Scientist: A lone tryptophan sits in a helix at this site on the UPF0235 protein COA94_00010, from a Rickettsiales bacterium. The binder is a nanobody, numbered sequentially.

Target: MPKIALKVKAGARQNSINGIIEIDNKPYLKLSIKSSPEKGKANKMIIDFLAKEWGMRKSDLTIISGKTSQYKILHIKEP

Starting design: QVQLQESGGGLVQAGGSLRLSCAASGRTSSLYTMGWFRQAPGKEREFVTAIHILFGSTNYADSVKGRFTISRDNAKNTAYLQMNSLKPEDTAVYYCAGDASIRNSLSPRAAYWGQGTQVTVSS

Predicted structure:
Amino acid sequence: MPKIALKVKAGARQNSINGIIEIDNKPYLKLSIKSSPEKGKANKMIIDFLAKEWGMRKSDLTIISGKTSQYKILHIKEP
Amino acid sequence: QVQLQESGGGLVQAGGSLRLSCAASGRTSSLYTMGWFRQAPGKEREFVTAIHILFGSTNYADSVKGRFTISRDNAKNTAYLQMNSLKPEDTAVYYCAGDASIRNSLSPRAAYWGQGTQVTVSS
């Protein structure tokens, strides 16, 4: 079940993918997201943004952990 | 744009080892997959190995399994190919390749290619 770790900066000036960093030998995809960190708003914007960036359906992407944290786990549905 | 630069090729005796490097520069923030293909004279380019930087998964051609190891240093945006127990049939130009596909594959249609580095394995 493919999952990736995200480190999310909410309240940014624009949405962007900022690269990959390692924290404790685990890779995290860094994101900036315009939405405030308020419950659900950032998470919806993350899904919308990544689906567009990766050419995927929103339903292919699910935040399965860290819904209220800057550290999130994203599940990416197999084709 | 992403630029890929290979290094570490050369001449080595059969049974020897080499380590190839591939440094990525430019817009690397969405470079999710890196790997190598190789092409011997008169043959089609063939897949050798790939690593997905976020999933951590690796894939190897059967001909190199157990002898070659791919790894990545995310801080340097550099992938490494450790080639051990080299054989004359490993002689080829080795091309670094990379892709922005989040899904776990590297194909001959990869978005980014290096210029290639020659590896020659003598008997």

How do they meet?

Colleague: Every structure and outcome here is a computed prediction, with no assay behind it. That tryptophan, target W54, meets binder Y32 in CDR1 and I102 in CDR3. CDR2 lies across the target's strands, and CDR3's R103 reaches target D60.

Scientist: The first trial is L54V, in CDR2. The leucine rests against target I4, I20 and L29.

Colleague: It is predicted to be severely damaging, and no reliable pose emerges. Valine, shorter and beta-branched, probably cannot fill that hydrophobic patch.

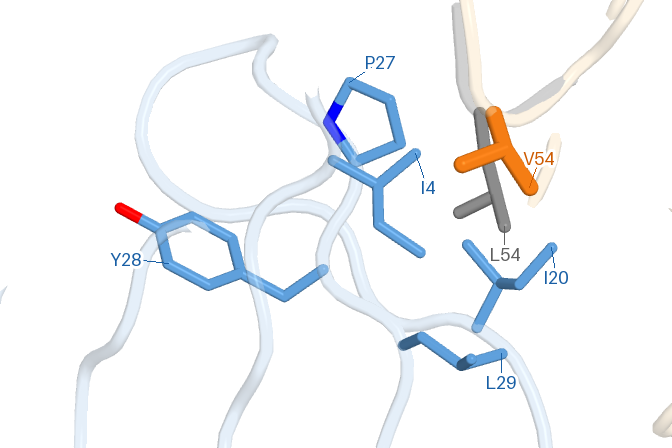
L54V near target I4, I20 and L29, with the old side chain gray, the new one orange and target residues blue. In every panel, a dashed line is a polar contact in that particular model; the discussion ignores those that don't recur across predictions.

Scientist: What about G56L, where the CDR2 glycine has no lasting contact?

Colleague: That is predicted to be tolerated, with no real change, so the incumbent, our best design so far, stays. Leucine reaches target P27, but losses elsewhere, including binder R103's salt bridge, may cancel the gain.

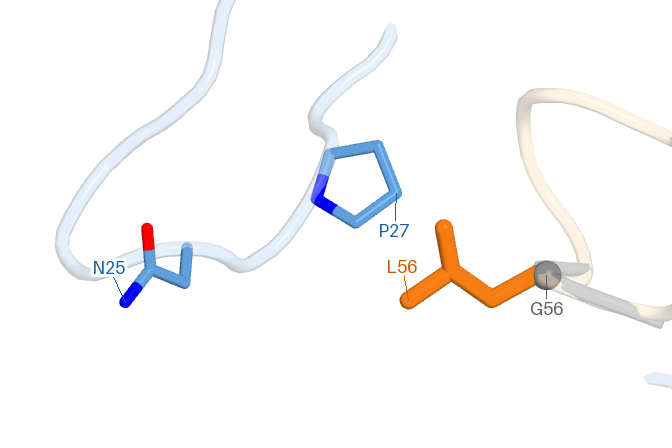
G56L with target N25 and P27.

Scientist: And I102Y? The isoleucine sits against target W54 and I76.

Colleague: Tyrosine is predicted to destabilize the complex greatly, leaving no dependable pose. Its ring may be too large for the space.

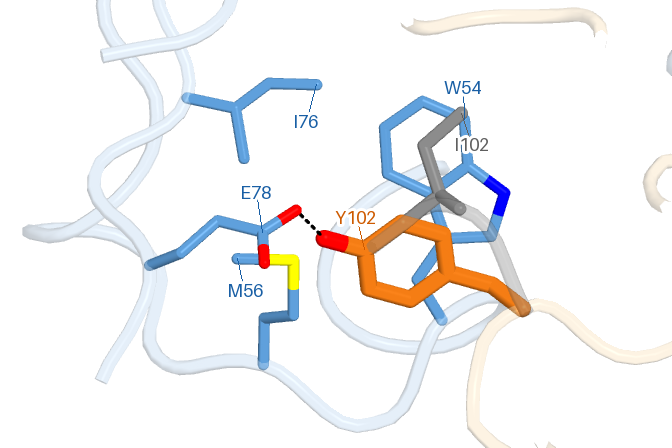
I102Y with target W54, M56, I76 and E78.

Scientist: Next come S29H, S30M and Y32E in CDR1, with F55K in CDR2. Both serines graze target I17, Y32 hydrogen-bonds to target W54, and F55 covers target P2, K3, I4 and I76.

Colleague: The set is predicted to be very damaging, and the binding mode is uncertain. Putting charges where aromatic rings meet largely nonpolar surfaces is a plausible cause, though no edit is isolated.

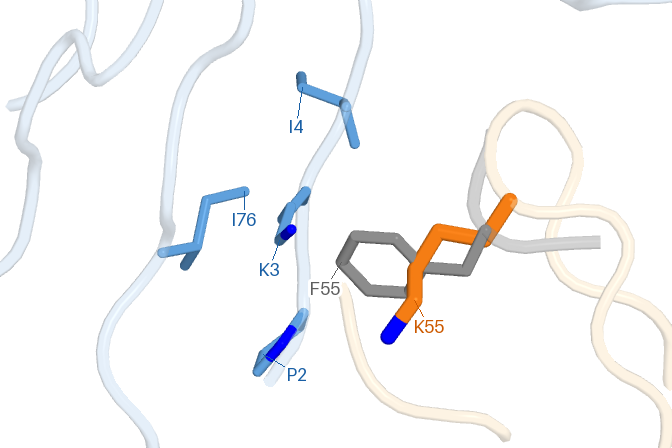
F55K with target P2, K3, I4 and I76, the variant laid onto the earlier pose.

Scientist: How about S30Y with I53L? S30 skims target I17, and I53, in CDR2, leans on target I20.

Colleague: This pair is predicted to be advantageous and gives a new incumbent. Y30 lies against target I17 and E53, hydrogen-bonding to the glutamate, while L53 only brushes target I20 and P27. The tyrosine's added reach may help, but the edits share the credit.

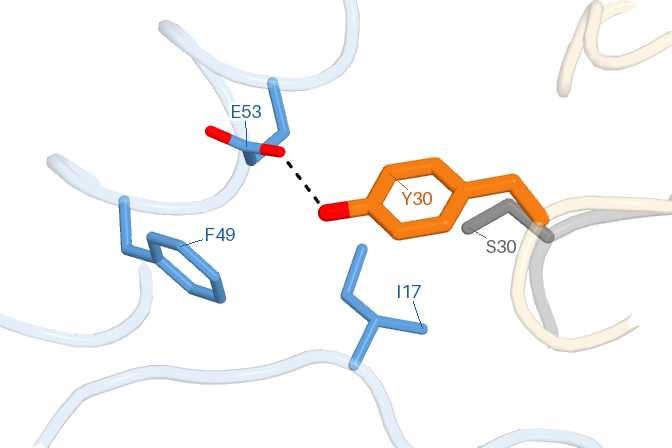
S30Y with target I17, F49 and E53.

Scientist: Now S29F, Y30G, Y32I and F55L. S29 touches target N18, Y30 and Y32 bond to target E53 and W54, and F55 meets target K3, I4 and I76.

Colleague: Together they are predicted to destabilize the complex sharply. F29 gains a backbone hydrogen bond with target G19, and L55 contacts target P2 and I4. But both tyrosines' bonds go, along with binder R103's salt bridge, which probably outweighs those gains.

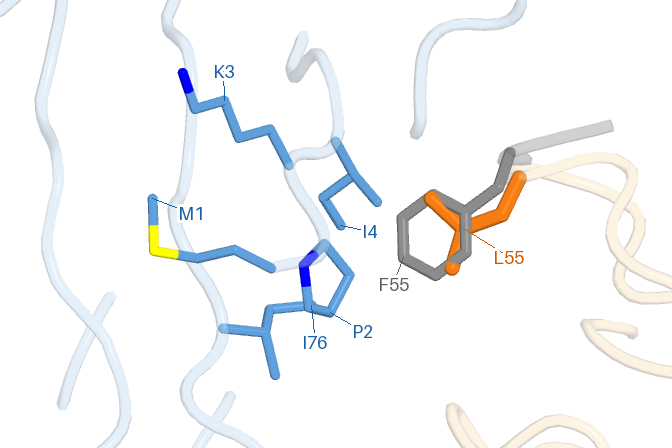
F55L with target M1, P2, K3, I4 and I76.

Scientist: What does Y30W do, given the tyrosine's hold on target I17 and E53?

Colleague: It is predicted to be damaging, though less drastically. Tryptophan touches the same residues without the hydrogen bond, and binder S29 loosens from target N18. Perhaps the larger ring fits awkwardly, with no hydroxyl to compensate.

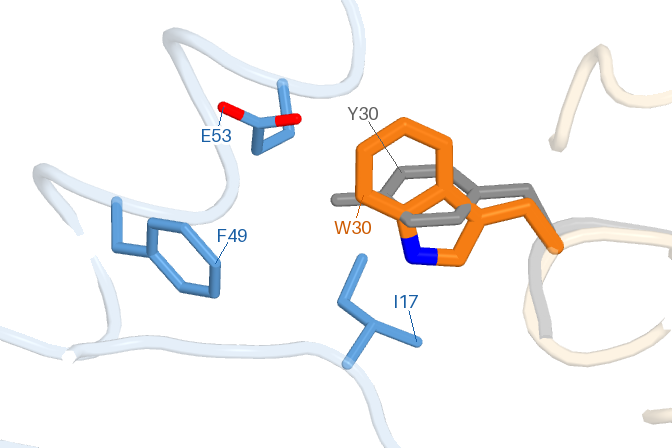
Y30W with target I17, F49 and E53.

Scientist: Take F55M alone, replacing the ring beside target K3, I4 and I76.

Colleague: Methionine is predicted to stabilize the complex, and it joins the incumbent. It settles against target P2 and I4, while neighbouring binder L54 gains target P27 and Y28. A flexible, unbranched chain may let the loop seat more closely.

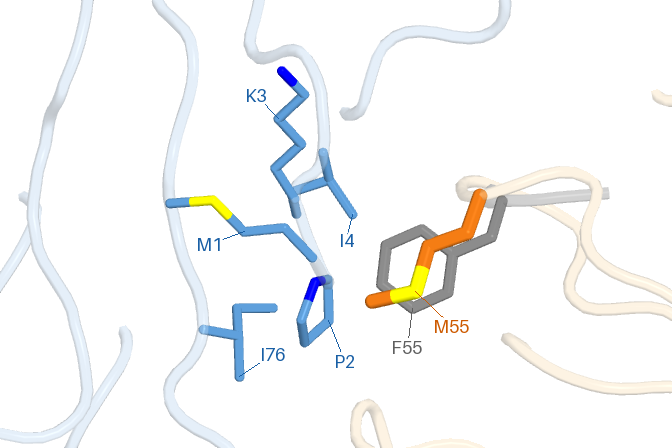
F55M with target M1, P2, K3, I4 and I76.

Scientist: Then S29G with M55L? S29 lightly contacts target I17, N18, G19 and L29, and M55 has target P2 and I4.

Colleague: The combination is predicted to be highly damaging. G29 still makes only glancing contact, L55 just skims target K3 and I4, and binder L54 loses target Y28. Branching at 55 may spoil the fit, although glycine could also loosen CDR1.

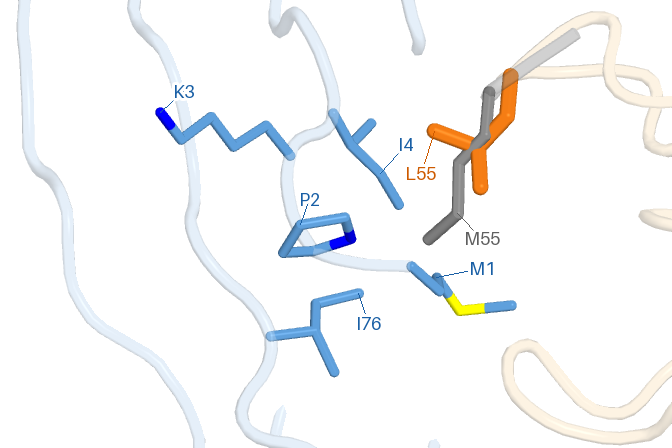
M55L with target M1, P2, K3, I4 and I76.

Scientist: A100K changes a CDR3 alanine that stays clear of the target.

Colleague: The edit is predicted to be tolerated, making essentially no difference, and is not kept. Lysine finds no partner either, which probably explains it.

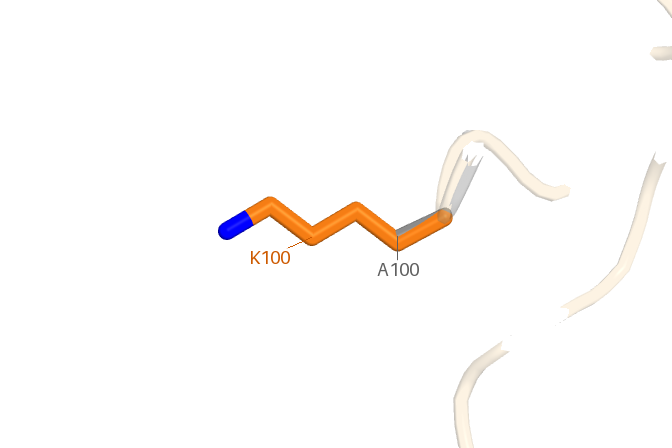
A100K, with no target residue close enough to draw.

Scientist: What of Y32S and R103Y? Y32 engages target W54. R103 lies along target M56 and P79, forms a salt bridge with D60 and hydrogen-bonds to the K77 backbone.

Colleague: They are predicted to destabilize the complex severely. S32 loses the tryptophan. Y103 keeps target M56 and P79 but neither polar interaction, and being neutral it cannot balance the aspartate's charge. Either edit could be responsible.

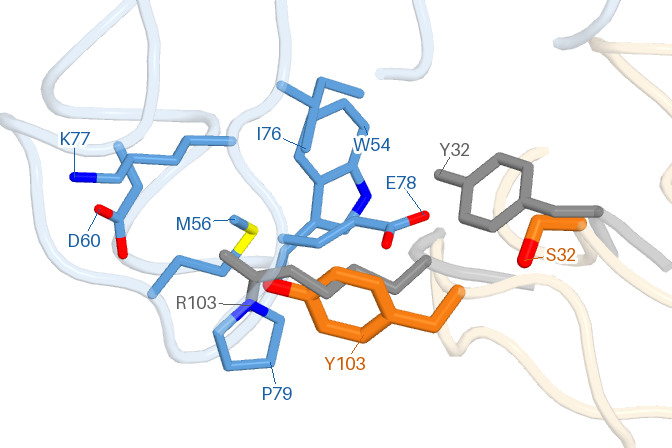
R103Y and Y32S with target W54, M56, D60, K77 and P79.

Scientist: Consider S29P, L31I, L53Y and R103G. S29 grazes the target around N18, CDR1's L31 brushes target I20, L53 rests on it, and R103 pairs with target D60.

Colleague: This trial is predicted to be heavily damaging. The pose moves, none of the new residues holds a contact, and binder Y30 leaves target I17 and E53. Losing the arginine may release the binder, but the other edits cloud that reading.

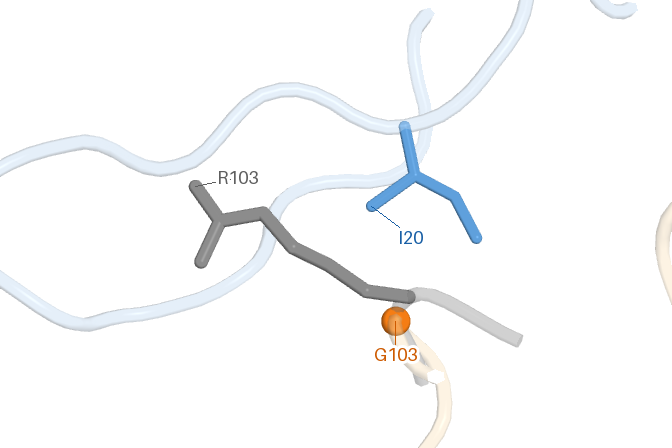
R103G with target I20, the old binder laid onto the new pose.

Scientist: And L54I with M55I? L54 now spans target I4, I20, P27, Y28 and L29, while M55 meets target P2 and I4.

Colleague: The isoleucines are predicted to destabilize the complex greatly. I55 retains those partners, but I54 loses target P27 and Y28. As with valine at 54, branching next to the backbone may give the wrong shape, though here the blame is shared.

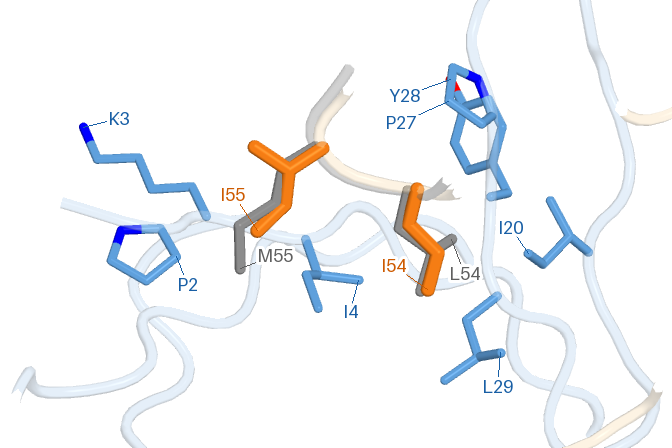
L54I and M55I with target P2, I4, I20, P27, Y28 and L29.

Scientist: Y32T by itself replaces the tyrosine that touches and hydrogen-bonds to target W54.

Colleague: It is predicted to be very damaging. Threonine makes no persistent contact. Binder S29 and Y30 now bond to the backbone of target I17, but Y30 loses its bond to target E53, and binder L54 loses target P27 and Y28. A hydroxyl seems insufficient without the ring's length and surface.

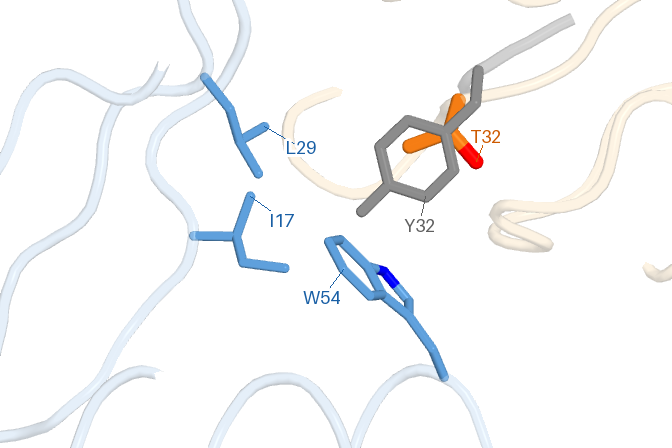
Y32T with target I17, L29 and W54.

Scientist: How do S29D, L53Q, L54M and R103V fare? S29 skims the target near N18, L53 touches target I20, L54 fills its hydrophobic patch, and R103 pairs with target D60.

Colleague: They are predicted to be strongly damaging. D29 presses closer to target I17, N18 and G19, and Q53 and M54 preserve the earlier contacts, but V103 touches nothing. That makes the missing arginine the leading suspect, without proving it.

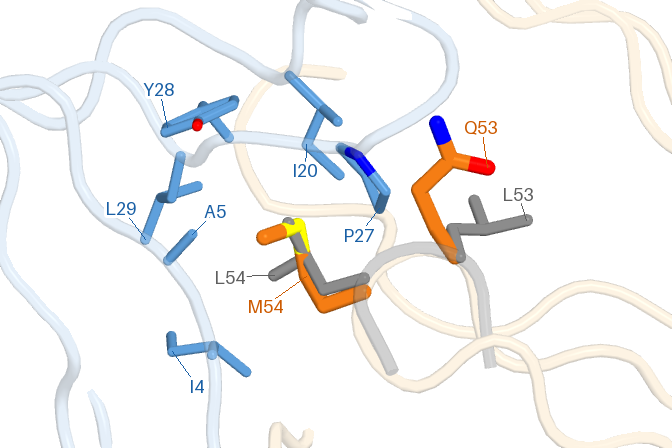
L54M and L53Q with target I4, I20, P27, Y28 and L29.

Scientist: Next are S29H, Y30F, Y32A and M55Y. S29 has its light contacts, the tyrosines bond to target E53 and W54, and M55 sits by target P2 and I4.

Colleague: This group is predicted to destabilize the complex drastically, and no trustworthy pose remains. Removing the ring at 32 might suffice, judging from Y32T.

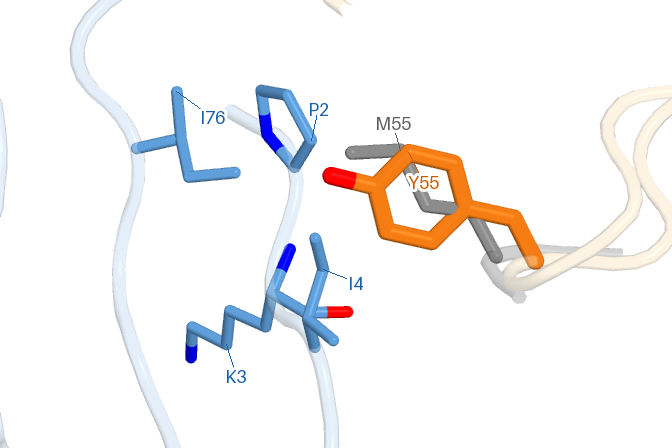
M55Y with target P2, K3, I4 and I76.

Scientist: What about Y30G and G56L, with S101R and N104G in CDR3? Y30 holds target I17 and E53, while the others have no regular contact.

Colleague: The set is predicted to be advantageous and becomes the incumbent. L56 rests on target P27, and binder framework residue R72 gains a salt bridge with target E22. G30, R101 and G104 stay off the target, so Y30's contacts are dispensable here. G56L alone made no difference in the starting design, and the contacts do not reveal which edit matters. Altered loop shape is one possibility.

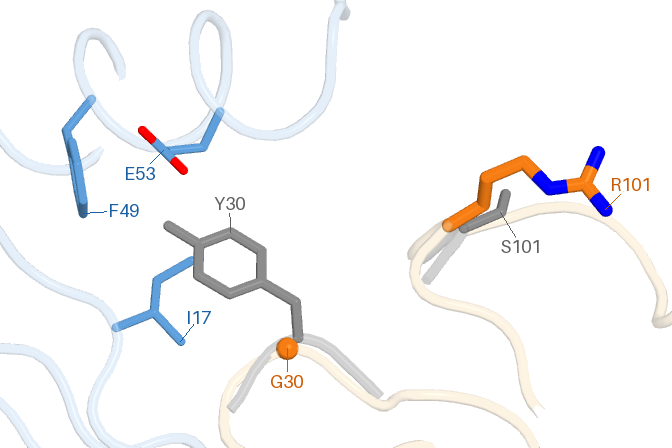
Y30G and S101R with target I17, F49 and E53.

Scientist: Which design is best overall?

Colleague: That one, carrying S30G, I53L, F55M, G56L, S101R and N104G relative to the start. It is predicted to stabilize the complex greatly by comparison, with a confidently modelled interface.

Final design: QVQLQESGGGLVQAGGSLRLSCAASGRTSGLYTMGWFRQAPGKEREFVTAIHLLMLSTNYADSVKGRFTISRDNAKNTAYLQMNSLKPEDTAVYYCAGDARIRGSLSPRAAYWGQGTQVTVSS

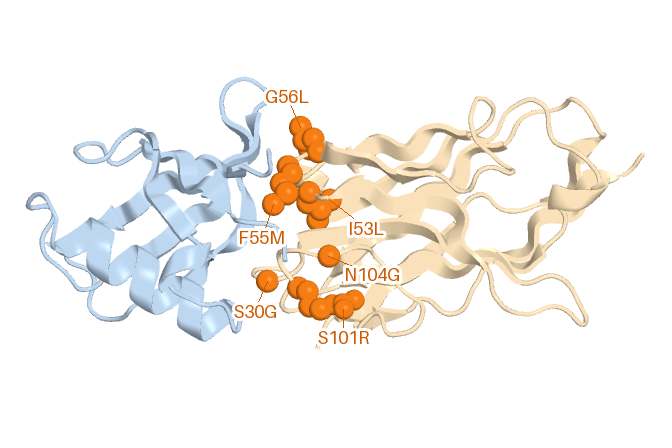
The final complex, target pale blue and binder pale orange, with side chains that differ from the start as orange spheres.

Scientist: So what does this target want from a binder?

Colleague: The predictions favor leucine at binder 54, filling the patch around target I4, I20 and L29, with flexible methionine at 55 against target P2 and I4. At target W54 they favor tyrosine at binder 32, for its ring and hydrogen bond, and compact isoleucine at 102. Arginine at binder 103 suits target D60 and the K77 backbone, although it is never replaced alone. Binder L56 covers target P27, and framework R72 and N74 offer polar partners to target E22.

They disfavor valine at binder 54, a short side chain at 32, tyrosine at 102 and tryptophan at 30. Branched replacements for binder M55 also look risky, though that evidence comes only from combined edits.